# Designing a nanobody against a DUF86 protein

The target is a DUF86 domain-containing protein from an uncultured Selenomonas species.

Target sequence: MIISERDAHILQKMTQHCDEIYETLQYFGATKEEFLGNSICHGAACMEFQLVGEGIKLLSRNILGNGPEVPWNRIQEMGDFIGTQYYNADFEKIWDRIHEDIPVLREYCANLLKENNYEIIRVSPIPRK

Starting nanobody, numbered sequentially rather than by an antibody scheme: QVQLQESGGGLVQAGGSLRLSCAASGRTFSDYAMGWFRQAPGKEREFVATVLRNGSFTVYADFVKGRFTLSRDNAKNMVYLQMNSLKPEDTAVYYCGATDDYGIPTAAEEYDYWGQGTQVTVSS

Every structure and binding outcome here comes from prediction, and none has been measured.

## CDR3 and CDR2 along the target's helices

Binder Pro105, in CDR3, only grazes target Arg106. What would you expect P105T to do to binding strength?

It is predicted to weaken it, and the variant cannot be placed reliably on the target. With so little direct contact, proline may matter mainly for shaping the loop. The starting design remains the parent sequence, which is replaced only when a variant improves on it.

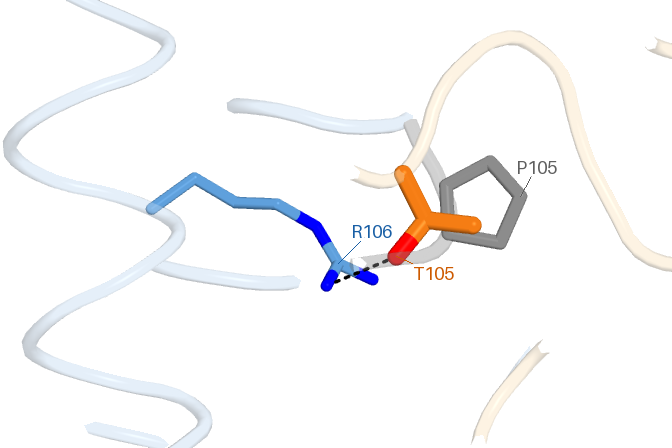
P105T beside target Arg106, with the old side chain gray, the new one orange and the target blue. The close-ups each come from a single predicted structure, whose polar contacts are dashed; the text counts only contacts that most of the models share.

Binder Glu109, also in CDR3, rests against target Lys114. Does the E109D variant lose affinity?

Yes, predicted affinity falls, and no dependable pose emerges. Aspartate keeps the charge but is one carbon shorter, so reach may matter here.

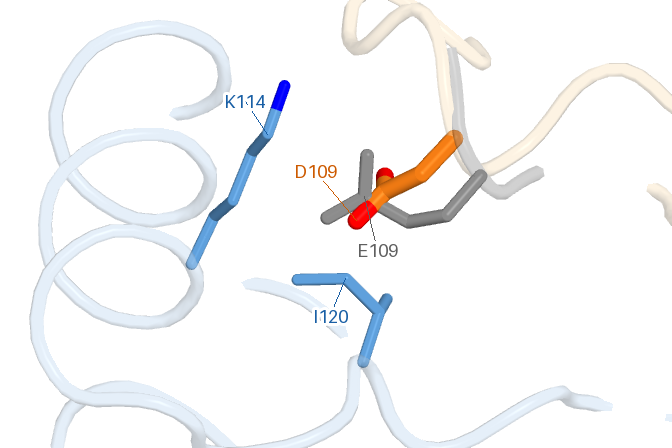
E109D with target Lys114 and Ile120.

In CDR2, binder Arg53 forms a salt bridge with target Glu23 and both touches and hydrogen-bonds to Gln26, though it lies near the target's like-charged Arg128. What is the verdict on R53E?

Detrimental, by prediction, with the binding geometry left uncertain. Reversing the charge probably turns attraction to Glu23 into repulsion, outweighing any relief near Arg128.

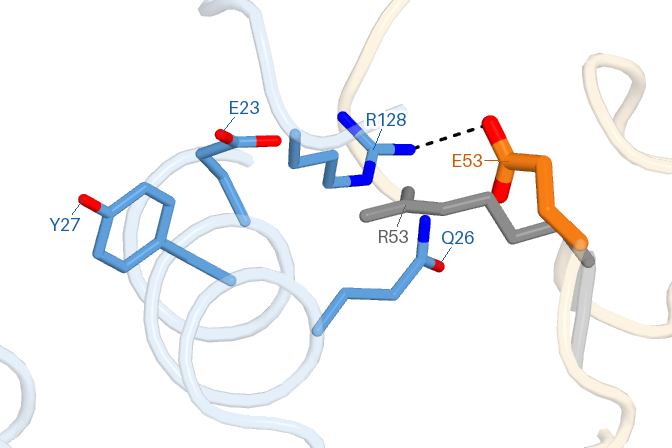
R53E with target Glu23, Gln26, Tyr27 and Arg128.

Binder Ile104, in CDR3, lies against target Tyr22 and Arg106, while its backbone hydrogen-bonds to Asp19 and Arg106. Is I104V an upgrade over the parent sequence?

No, it is a predicted downgrade, without a trustworthy pose. Valine is one carbon smaller and may fill this space less well.

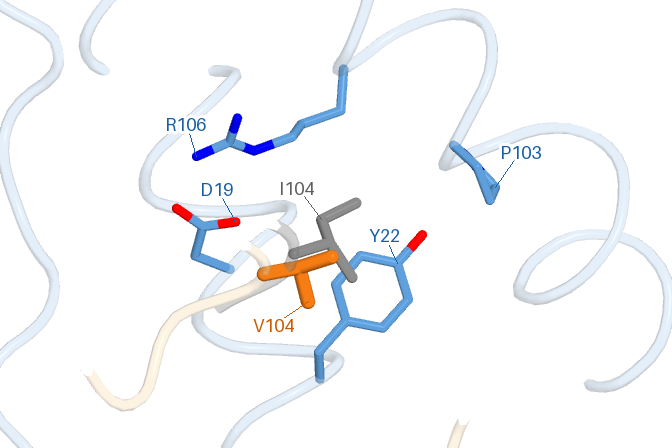
I104V with target Asp19, Tyr22, Pro103 and Arg106.

How would you expect I104K, replacing the same isoleucine beside target Tyr22 and Arg106, to affect binding?

Modelled binding weakens, and again the placement is unclear. Together, the two variants suggest that both the size and the hydrophobic character of isoleucine count.

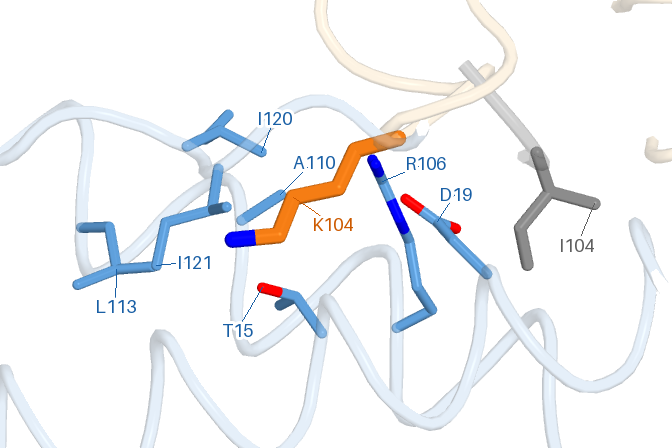
I104K laid onto the earlier design's pose, with target residues including Asp19, Arg106 and Ile120.

Binder Asp101 touches target Arg122 and forms a salt bridge with it, while its CDR3 neighbour Gly103 just brushes target Asp19 and Gln26. Does the D101I/G103P variant lose affinity?

No, it gains predicted affinity and becomes the parent sequence. Ile101 still touches Arg122, without the salt bridge, and the binder's new Pro103 nestles against target Asp19, Tyr22 and Glu23. Binder Tyr102 gains contact with target Ile120 and a hydrogen bond to its backbone. In exchange, binder Leu52 leaves Tyr22, and binder Ile104 loses its bond to Asp19 and its packing against Arg106. Proline may fill a gap and stiffen the loop, but neither substitution can be credited alone.

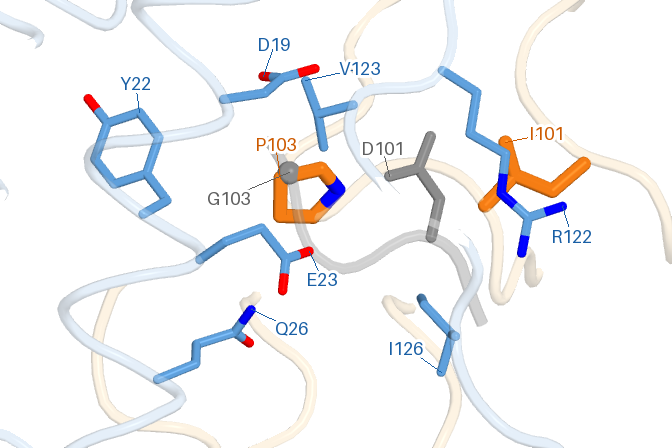
D101I/G103P with target residues including Asp19, Tyr22, Glu23 and Arg122.

Binder Glu110, in CDR3, makes a salt bridge with target Arg106 and leans on Ile120. What is the verdict on E110T?

Strongly detrimental in the prediction, which finds no convincing pose. Threonine is short and uncharged, so losing the salt bridge is a likely cause.

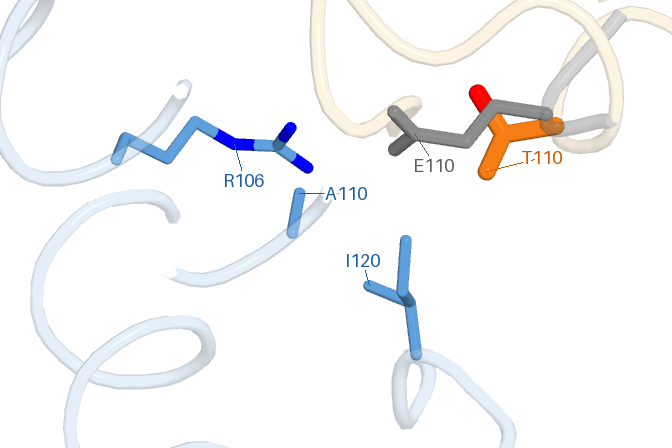
E110T laid onto the earlier design's pose, with target Arg106, Ala110 and Ile120.

## CDR1 and the edge near target Lys114

Binder Tyr32, in CDR1, has no consistent contact with the target. Is Y32F an upgrade over the parent sequence?

Yes, it is a predicted upgrade and is carried forward. Phe32, which lacks only the hydroxyl, makes no lasting contact either, so the contacts do not explain the gain.

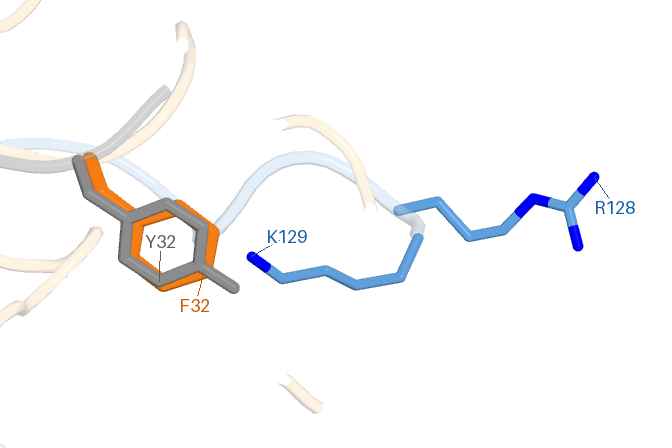
Y32F with target Arg128 and Lys129.

Binder Glu109 still rests against target Lys114. What would you expect E109L to do to binding?

It weakens computed binding. Leucine keeps the Lys114 contact, and binder Asn54 gains packing and hydrogen bonds with target Gln26, but binder Phe57 and Thr106 lose touch with target Pro103 and Glu107, respectively. Taken with E109D, this suggests that glutamate's length and negative charge are both useful beside the lysine.

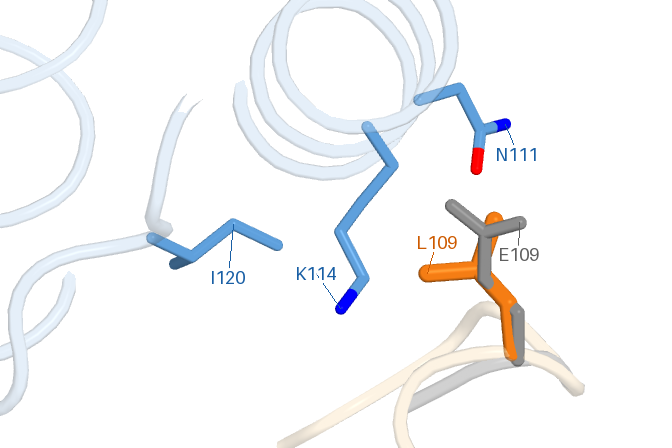
E109L with target Asn111, Lys114 and Ile120, the old binder laid onto the new pose.

## Aromatic and charged contacts across the site

Binder Phe57, in CDR2, sits against target Tyr22, His99 and Pro103, whereas binder Asp100, in CDR3, has no regular partner on the target. Does the F57P/D100E variant lose affinity?

Yes, modelled affinity drops. Pro57 reaches only His99, and Glu100 finds no steady partner. Nearby, binder Leu52 shifts from target Gln26 to Tyr22, and CDR2's hydrogen bonds to Gln26 rearrange. Losing the ring is a plausible cause, though the two substitutions cannot be separated.

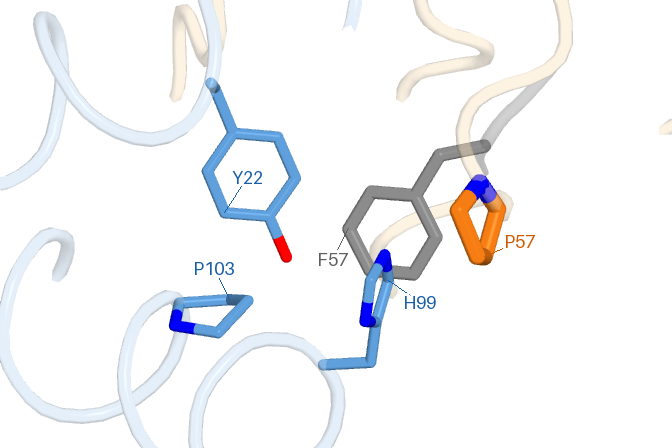
F57P with target Tyr22, His99 and Pro103.

Binder Tyr102, in CDR3, lies against target Ile120 and Arg122 and hydrogen-bonds to the Ile120 backbone. What is the verdict on Y102F?

It is predicted to be detrimental. Phenylalanine preserves the packing but loses the hydrogen bond, and binder Thr106 parts from target Glu107. The hydroxyl probably helps fasten CDR3 to this target loop.

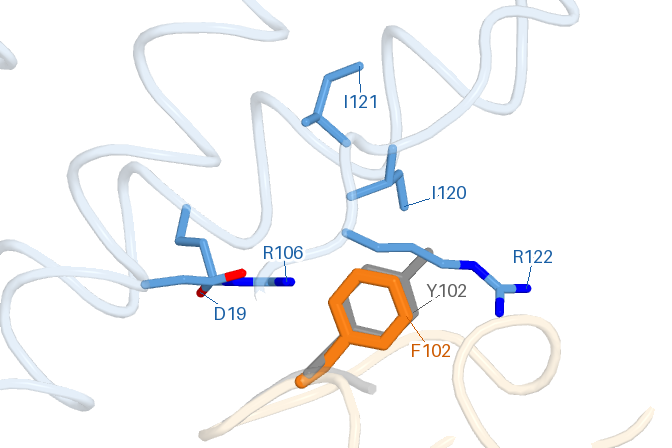
Y102F with target residues including Ile120, Ile121 and Arg122.

Binder Glu110 pairs with target Arg106 and touches Ile120. Is E110Q an upgrade over the parent sequence?

No, it is a large predicted downgrade, with no reliable placement. Glutamine is nearly the same size but neutral, which, alongside E110T, points to the charge as the important feature.

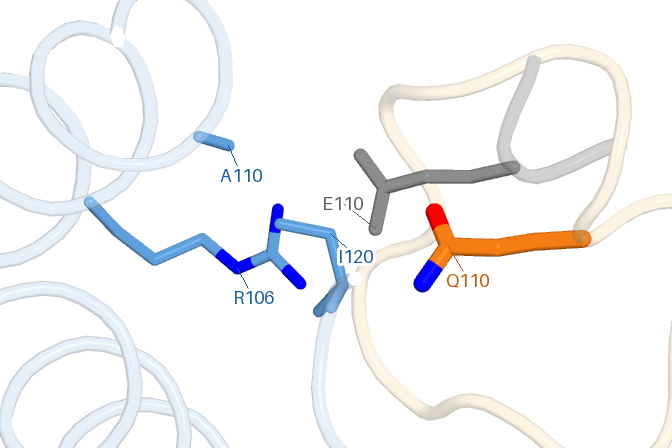
E110Q with target Arg106, Ala110 and Ile120.

The ring of binder Phe57 spans target Tyr22, His99 and Pro103. How would you expect F57L to affect binding?

Predicted binding weakens. Leucine holds on to Tyr22 and His99 but misses Pro103, suggesting that a smaller hydrophobic side chain cannot cover the whole patch.

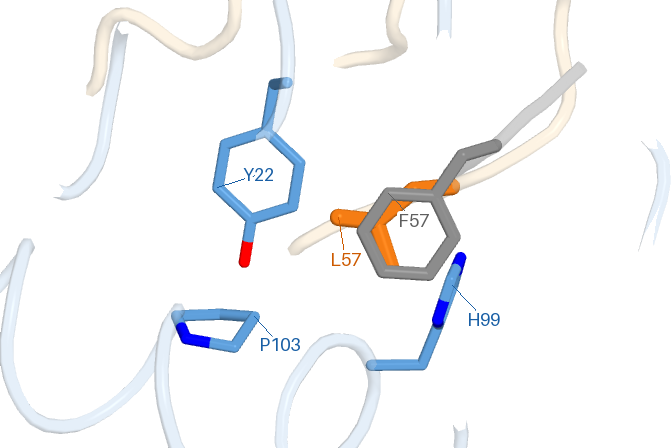
F57L with target Tyr22, His99 and Pro103.

## The target's C-terminal loop and neighbouring helices

Binder Ile101, in CDR3, contacts target Arg122. Does the I101W variant lose affinity?

No, computed affinity rises, and this variant becomes the parent sequence. Trp101 lies against target Arg122 and Pro125, and its backbone hydrogen-bonds to that of Val123. The broad indole ring probably covers more of the loop and helps align the two backbones.

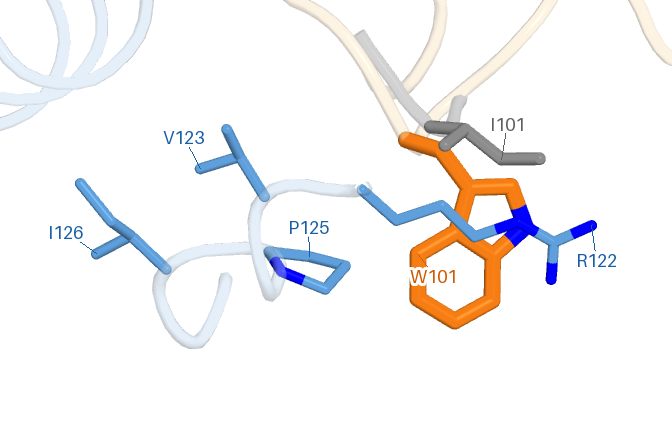
I101W with target Arg122, Val123, Pro125 and Ile126.

Binder Ala107, in CDR3, scarcely reaches target Lys114. What is the verdict on A107L?

Beneficial, by prediction, and it is kept. Leucine settles against target Ala110, Asn111 and Lys114, while binder Glu109 gains a salt bridge with Lys114. The larger side chain appears to fill unused space along the helix and may help position the lysine.

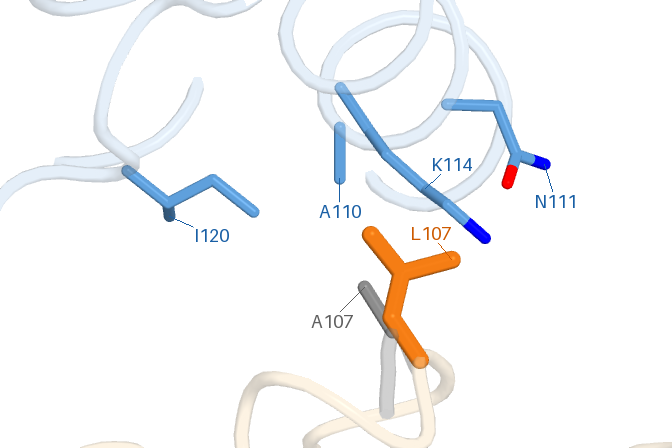
A107L with target Ala110, Asn111, Lys114 and Ile120.

Binder Arg53 forms a salt bridge with target Glu23 and meets Gln26 through packing and a backbone hydrogen bond. Binder Phe57 covers target Tyr22, His99 and Pro103. Is R53M/F57Y an upgrade over the parent sequence?

No, it is a steep downgrade in predicted binding. Met53 keeps the Gln26 contacts but loses the salt bridge. Tyr57 retains the ring's contacts and adds a hydrogen bond to the His99 backbone, and binder Asn54 now touches Gln26. The lost positive charge is the likelier cause, consistent with R53E, but neither substitution is tested alone.

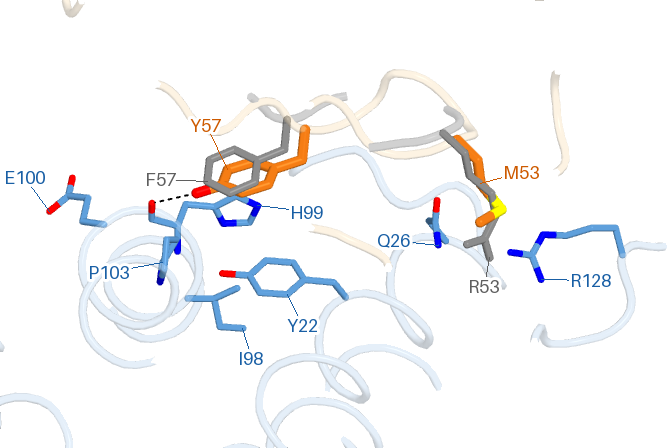
R53M/F57Y with target residues including Tyr22, Gln26, His99 and Pro103.

Binder Tyr102 still bonds to the backbone of target Ile120 and presses against Ile120 and Arg122. What would you expect Y102V to do to binding?

It is predicted to weaken it greatly. Valine only skims target Asp19 and Arg106. Binder Trp101 also loses its backbone bond to target Val123, and binder Glu110 leaves Ile120. Compared with Y102F, this suggests that the ring matters in addition to the hydroxyl, partly by supporting its neighbours.

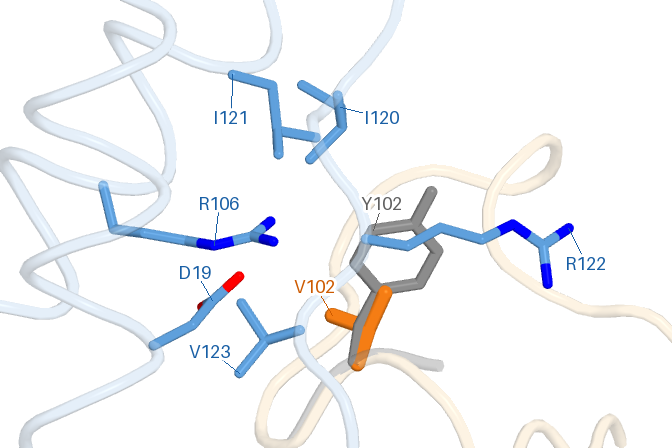
Y102V with target residues including Asp19, Arg106, Ile120 and Arg122.

## The whole interface

The best design carries Y32F/D101W/G103P/A107L. Its predicted binding is far better than that of the starting nanobody, and its interface is modelled with confidence.

Final sequence: QVQLQESGGGLVQAGGSLRLSCAASGRTFSDFAMGWFRQAPGKEREFVATVLRNGSFTVYADFVKGRFTLSRDNAKNMVYLQMNSLKPEDTAVYYCGATDWYPIPTLAEEYDYWGQGTQVTVSS

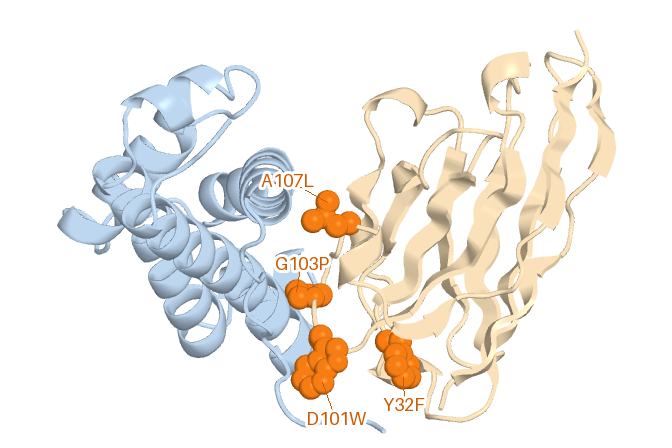
The final complex, with the target pale blue, the binder pale orange and the side chains that differ from the start as orange spheres.

The predictions favor a binder whose CDR3 covers both the target's helices and its C-terminal loop. Against the loop, they prefer a broad tryptophan at binder position 101 and a tyrosine, ring and hydroxyl together, at 102. Against the helices, they prefer well-fitted hydrophobic side chains: binder Ile104, Leu107 and, from CDR2, Phe57. Binder Pro103 adds packing there, though its benefit is never isolated, and Phe32 is favored for no evident reason.

The predictions also favor matched charges, with binder Arg53, Glu109 and Glu110 facing target Glu23, Lys114 and Arg106, respectively. They argue against removing those charges, especially at Glu110, or reversing the one at Arg53. They likewise disfavor smaller side chains at binder positions 57, 102, 104 and 109, lysine at 104, and threonine in place of Pro105.